Biochemist: The target is GroES, the bacterial co-chaperonin that caps the GroEL folding chamber. Its sequence is: MSKKIKPLADRVLIKEEDEKKGGETKSGIFIPETVGKDNSTHRGEVLAVGEGKYDDGKLIPVSVSVGDTVLFQWGDKLTIDDEEYWVVGESNILAIIK

The starting design is a 73-residue helical minibinder: SSEEEEALRSFDAVLEEFLRNGGSEEQAEQFRRSGRRILRQRADSEEERERRLNMFINFIAAMQEIVEELKQQ

Structure prediction before any mutation:
């Protein structure tokens, strides 16, 4: 039943982390405010990866692995069995958190 | 622009703080590459340029969260 979702090509299936509560006081480094509420950076765990993307006839595997925690900003939300997931192109993954 | 210059200063400051708190140079370079990728996105309208800047600022905020986590280790 689980694992019915297999991302294609360079897509990555991610489960977003719950938002942290009671966070620590942020440092004094100024960060400008944005306009609107869109374009948040999300954090989540990689649940599945696609095979990769062809470049000039060569298969380039995705650079993230199942179990990695990553930052991303773009993706498609999916709801399956009342659980939310993200499908994110590899190029929209900003960082692997170690 | 004045807003873009301010965001760039914030990015540099957060990145310096990341390194000061034990962040790796390898991950700092990953942050630099990703920041550059955001800023290089094609933007042909003022709305698109504003959106690109918002994405960059939101990325800086996420980097700051990582810095705060490092301070707690």
């Amino acid at each position: 039943m689980s694992k019915k979702i297999k991302p294609l090509a360079d897509r990555v299936l991610i489960k977003e982390e719950d938002e942290k509560k009671g966070g620590e006081t942020k440092s004094g480094i100024f960060i400008p405010e944005t306009v609107g509420k869109d374009n948040s950076t999300h954090r989540g765990e990689v649940l599945a990866v696609g095979e990769g993307k062809y470049d000039d006839g060569k298969l380039i595997p995705v650079s993230v692995s199942v179990g990695d925690t990553v930052l991303f900003q773009w993706g498609d939300k999916l709801t399956i069995d009342d659980e939310e997931y993200w499908v994110v192109g590899e190029s929209n993954i900003l960082a692997i958190i170690k | 622009s004045s807003e873009e210059e301010e965001a760039l200063r914030s990015f540099d400051a957060v990145l310096e703080e990341f390194l000061r708190n034990g962040g790796s140079e390898e991950q700092a370079e990953q942050f630099r590459r990703s920041g550059r990728r955001i800023l290089r996105q094609r933007a042909d309208s003022e709305e698109e340029r504003e959106r690109r800047l918002n994405m960059f600022i939101n990325f800086i905020a996420a980097m700051q969260e990582i810095v705060e986590e490092l301070k707690q280790q």

Where does it sit?

Structural biologist: Helices 2 and 3 lie against the target's C-terminal stretch, S91 to I97, and the neighbouring T41, R43 and L71. Helices 1 and 3 also meet a loop running from K26 to N39. All structures and binding effects here are model predictions, so experiments could tell a different story.

Biochemist: The first trial is S34G, in the binder's helix 2. What happens?

Structural biologist: It is predicted to boost binding, and becomes the current lead. Serine packed against the target's L94 and hydrogen-bonded to its backbone; glycine bonds to L94 backbone to backbone. The binder's Q27 and F31 also gain contact with the target's I97. Removing the side chain probably lets the helix settle closer.

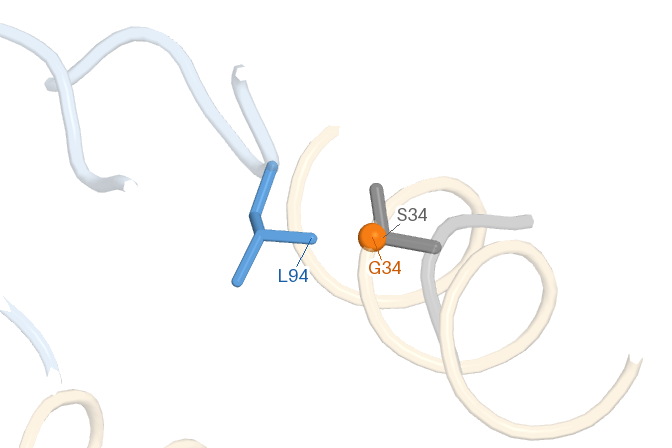
S34G beside the target's L94, with the old side chain gray, the new one orange and target residues blue. The close-ups each come from a single predicted structure, whose polar contacts are dashed; only those that persist from model to model count as bonds in the text.

Biochemist: What about E69W, in helix 3?

Structural biologist: Predicted affinity is far lower, and the complex has no reliable pose. The glutamate formed a salt bridge with the target's R43. Tryptophan cannot pair with that positive charge, and its bulk may add to the problem.

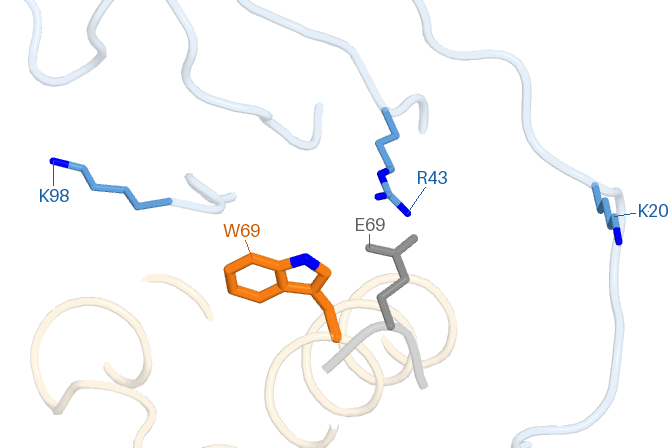
E69W with the target's K20, R43 and K98.

Biochemist: And E17K, F31W and G34N together?

Structural biologist: They are predicted to diminish binding sharply, leaving the binder's placement uncertain. Beforehand, E17 lay against the target's I29, F31 against I97, and G34 against the L94 backbone. Larger side chains in helix 2 could crowd that strand, but no single mutation can be blamed.

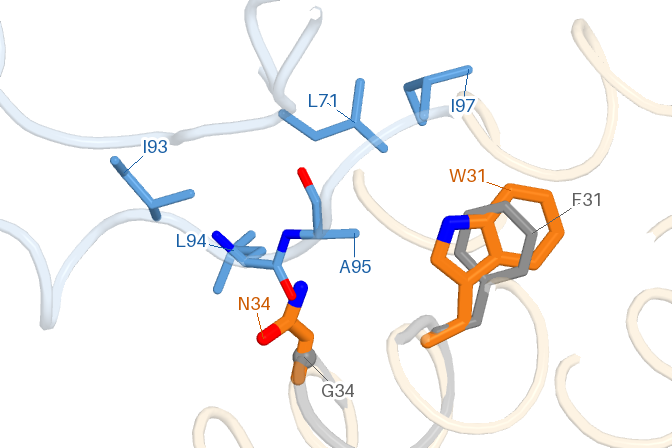
F31W and G34N laid onto the earlier design's pose, with the target's L71, L94, A95 and I97.

Biochemist: How does E17P fare, in helix 1?

Structural biologist: Predicted affinity is lower. Position 17 loses the target's I29, and the binder's E6, S10 and A13 lose contacts with the same loop. Proline lacks the backbone NH that a helix needs, so it may distort helix 1.

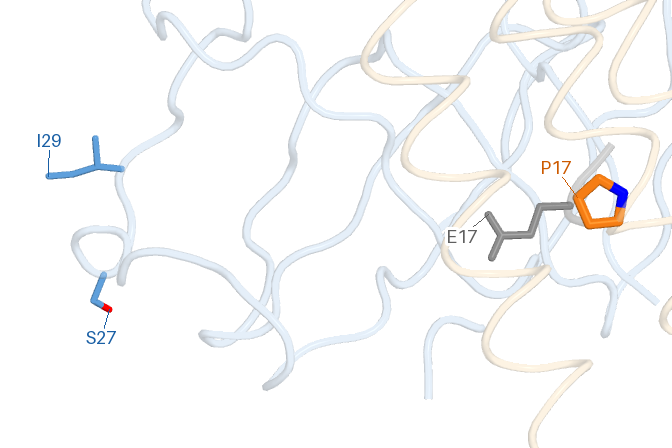
E17P with the target's S27 and I29.

Biochemist: What does M55F do, in helix 3?

Structural biologist: It is predicted to diminish binding. Phenylalanine still touches the target's N39, Q73 and W74, but the hydrogen bond from the binder's backbone to Q73 goes, as do those from N54 to the target's V35 and from N58 to T41. A rigid ring may displace the helix where flexible methionine adapts.

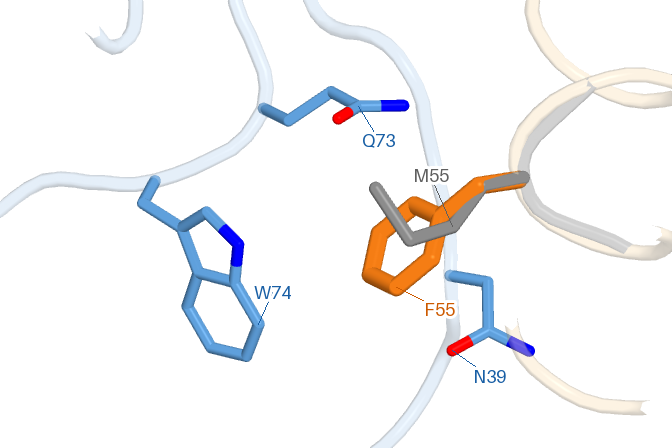
M55F, with the old binder laid onto the new pose, near the target's N39, Q73 and W74.

Biochemist: And N58S, a turn further along?

Structural biologist: Predicted affinity is higher, so this becomes the current lead, keeping G34. Serine preserves asparagine's hydrogen bonds to the target's N39 and T41, and now bonds to both the backbone and side chain of T41. The binder's A62 gains packing on the target's L71, although helix 1 loses loop contacts. A short hydroxyl side chain seems to suit this polar spot.

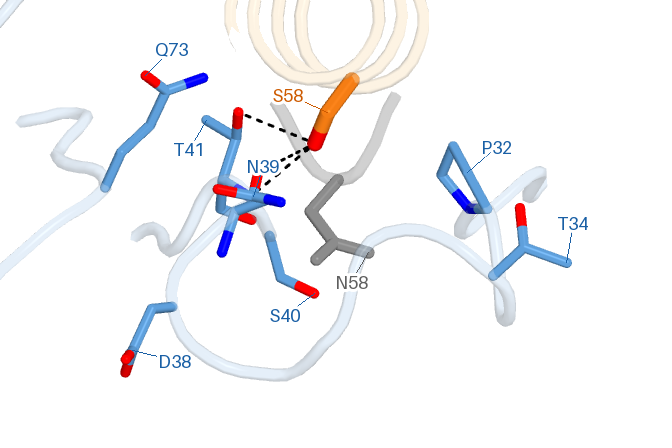
N58S with target residues including N39, S40, T41 and Q73.

Biochemist: What comes of E6A, Q27V and Q30S, across helices 1 and 2?

Structural biologist: The combination is predicted to boost binding, and all three join the current lead. Position 6 has no lasting contact either way. V27 still rests on the target's I97, and S30 still touches A95 and bonds to the I96 backbone. The binder's F59 newly reaches A95, perhaps because shorter side chains allow a closer fit, but the credit cannot be divided.

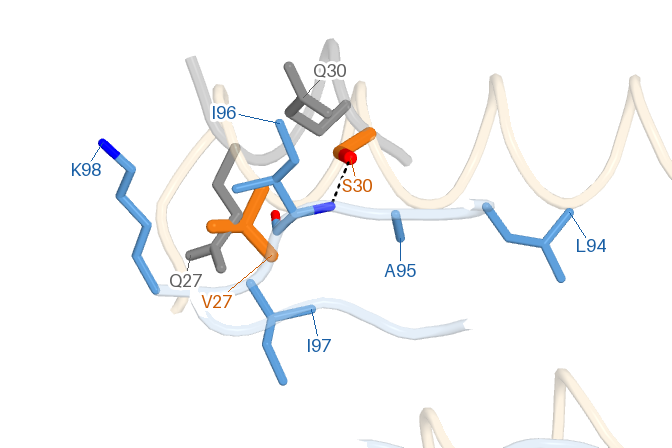
Q30S and Q27V along the target's L94 to K98.

Biochemist: Suppose the binder takes S10Q, G34Y and S58N?

Structural biologist: Predicted affinity is much lower, with no dependable pose. S10 had no stable contact, whereas G34 bonded to the target's L94 and S58 to T41. Asparagine at 58 was tolerated earlier, so tyrosine's bulk is the likelier culprit, though this trial does not isolate it.

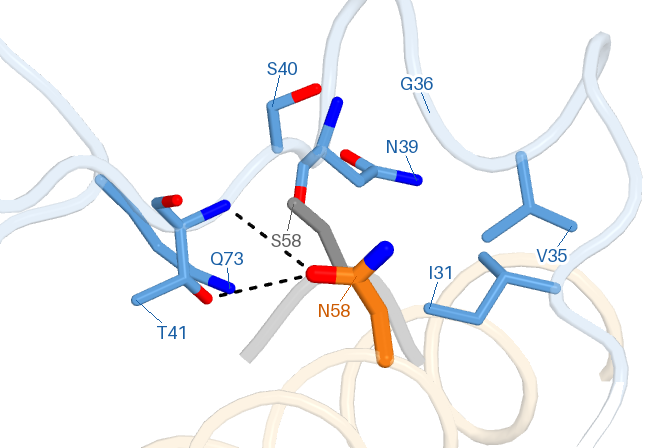
S58N with target residues including N39, S40, T41 and Q73.

Biochemist: What about G34M alone?

Structural biologist: It is predicted to diminish binding severely, and again no pose can be trusted. Glycine's backbone met that of the target's L94, which presumably leaves no room for methionine. A large side chain here is enough by itself to upset the modelled complex.

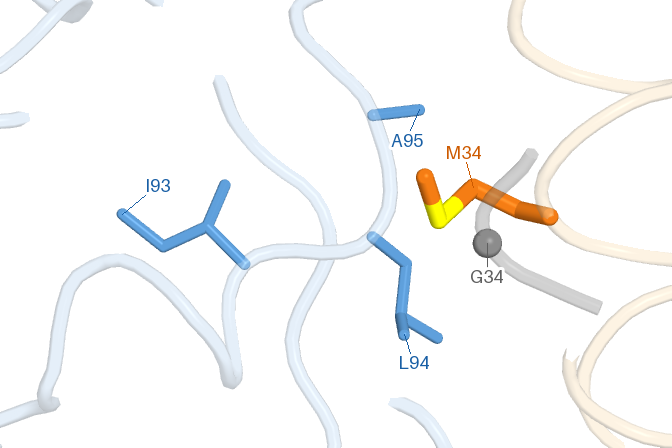
G34M with the target's I93, L94 and A95.

Biochemist: And R37K, also in helix 2?

Structural biologist: Predicted affinity is about the same, so the current lead keeps arginine. Both residues bond to the backbone of the target's S91 and I93 and lie against L94. Either long side chain can apparently offer its stem to the leucine and its charged tip to backbone carbonyls.

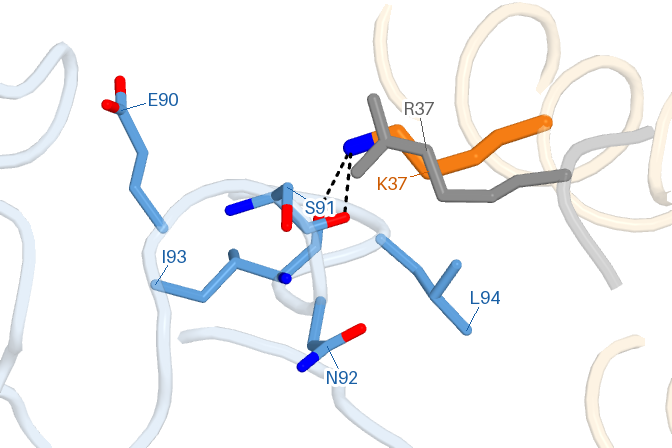
R37K beside the target's E90 to L94.

Biochemist: How do R33Q, R51Y and E68Q fare together?

Structural biologist: Predicted binding hardly changes, and they are not kept. Before and after, position 33 only grazes the target's L94, 51 has no persistent contact, and 68 brushes the loop around K26 and S27. These positions seem peripheral.

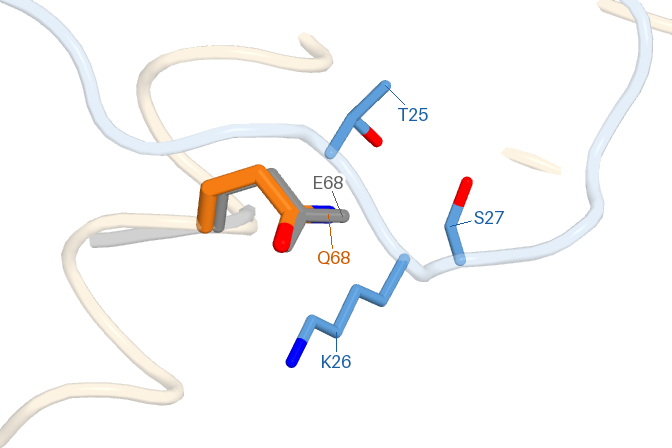
E68Q with the target's T25, K26 and S27.

Biochemist: What does V14T do, in helix 1?

Structural biologist: It leaves predicted affinity essentially unchanged, and the current lead stands. Valine only skimmed the target's I29, so threonine probably gives up little by losing that contact.

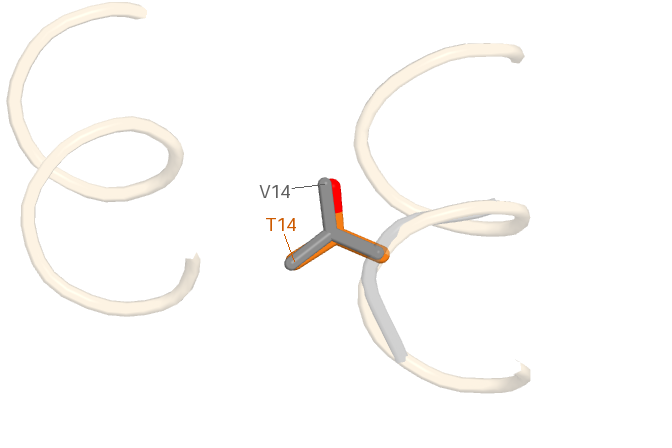
V14T, with the old binder laid onto the new pose and no target residue close enough to draw.

Biochemist: And F59L, in helix 3?

Structural biologist: Predicted affinity is far lower. Phenylalanine packed against the target's L71, L94 and A95. Leucine keeps the hydrogen bond from its backbone to T41 but loses all that packing, and the binder's R37 also comes off L94. Being hydrophobic is apparently insufficient, as this patch seems to need the ring's reach.

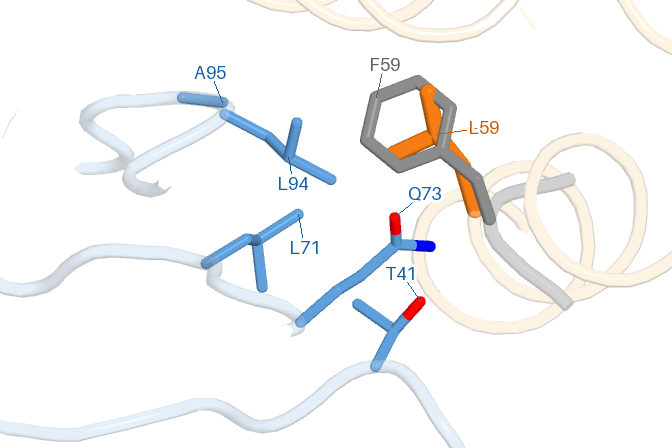
F59L with the target's T41, L71, Q73, L94 and A95.

Biochemist: How about V27M, in helix 2?

Structural biologist: That mutation is predicted to diminish binding. Methionine keeps valine's contact with the target's I97 and extends to K98, but the binder's F31 loses I97. It may displace its neighbour, though the contacts do not fully explain the result.

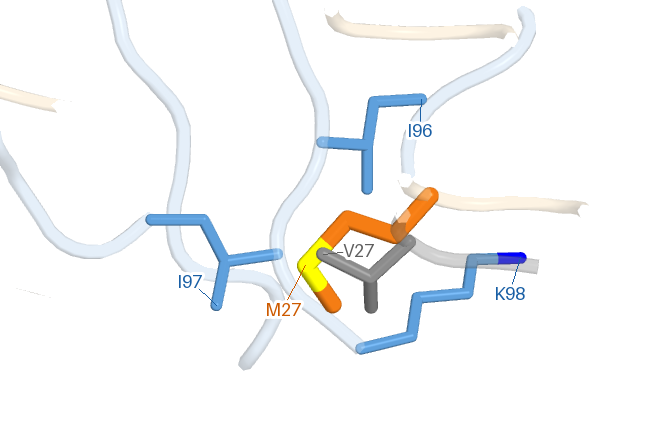
V27M with the target's I96, I97 and K98.

Biochemist: What happens with S30T, G34L and E65Q?

Structural biologist: They are predicted to diminish binding greatly, and no convincing pose emerges. S30 had engaged the target's A95 and I96, and G34 its L94, while E65 only brushed R43. Crowding by leucine would fit the G34M result, but the other mutations may contribute.

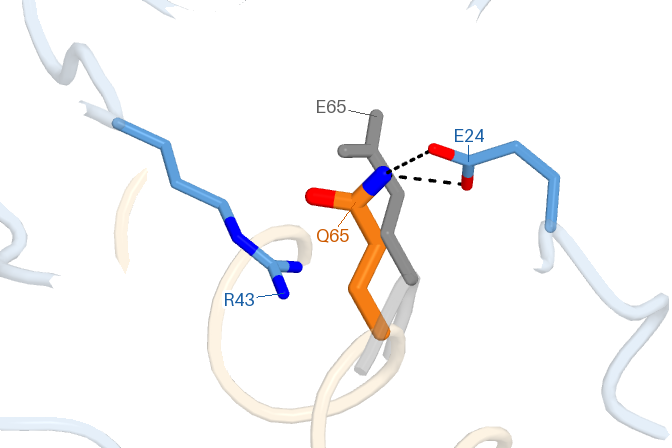
E65Q with the target's E24 and R43.

Biochemist: And E68R, in helix 3?

Structural biologist: Predicted affinity stays about level, so it is not carried forward. Glutamate had only marginal contact with the target's K26 and S27, and arginine makes no consistent contact. Charge seems to matter little here.

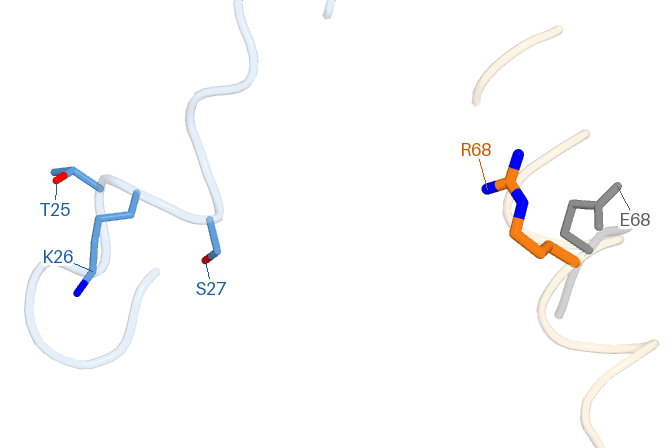
E68R with the target's T25, K26 and S27.

Biochemist: What about A6I, V27D and F31V?

Structural biologist: Together they make little difference to predicted binding, and the current lead remains. I6 gains packing on the target's F30 and P32, while D27 keeps I97 and adds a hydrogen bond to the K98 backbone. The binder's E26 also forms a salt bridge with K98. However, V31 only grazes the target's A95 and I97, which phenylalanine packed against. Gains and losses may cancel.

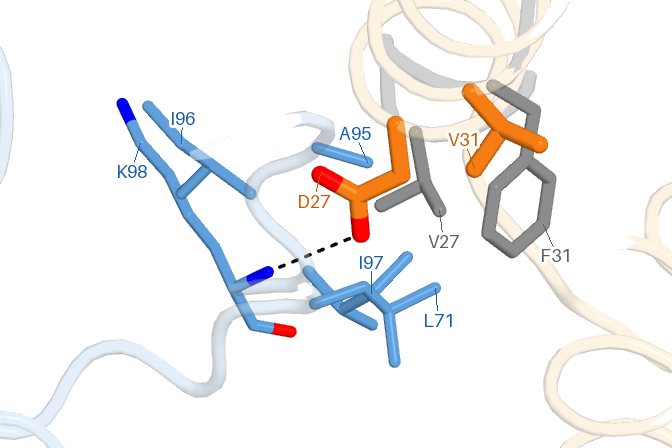
V27D and F31V with the target's L71 and A95 to K98.

Biochemist: Which design is best overall?

Structural biologist: The one carrying E6A, Q27V, Q30S, S34G and N58S. Its predicted affinity is far higher than the starting design's, and its interface is modelled with confidence: SSEEEAALRSFDAVLEEFLRNGGSEEVAESFRRGGRRILRQRADSEEERERRLNMFISFIAAMQEIVEELKQQ

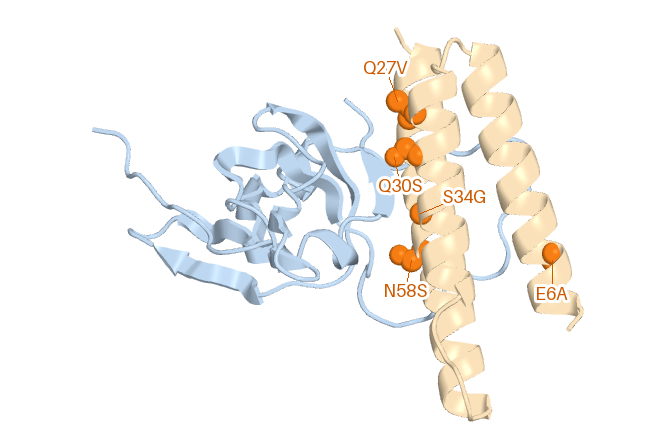
The final complex, with the target pale blue, the binder pale orange and side chains that differ from the start as orange spheres.

Biochemist: So what does this target want from a binder?

Structural biologist: The predictions favor a helix lying close along the target's L94 to I97. That means glycine at binder position 34, where serine is tolerated but does less well, and a long hydrogen-bond donor, arginine or lysine, at 37. V27, S30 and F31 line the same stretch, though their individual contributions are less certain.

In helix 3, they favor phenylalanine at 59 against the target's L71, L94 and A95, serine at 58 bonding to T41, flexible methionine at 55 beside Q73 and W74, and glutamate at 69 paired with R43. Binder positions 14, 33, 51 and 68 appear more forgiving.

Above all, they argue against bulk at 34, shrinking F59 to leucine, and trading the charge at 69 for tryptophan. Proline at 17, methionine at 27 and phenylalanine at 55 carry smaller predicted costs.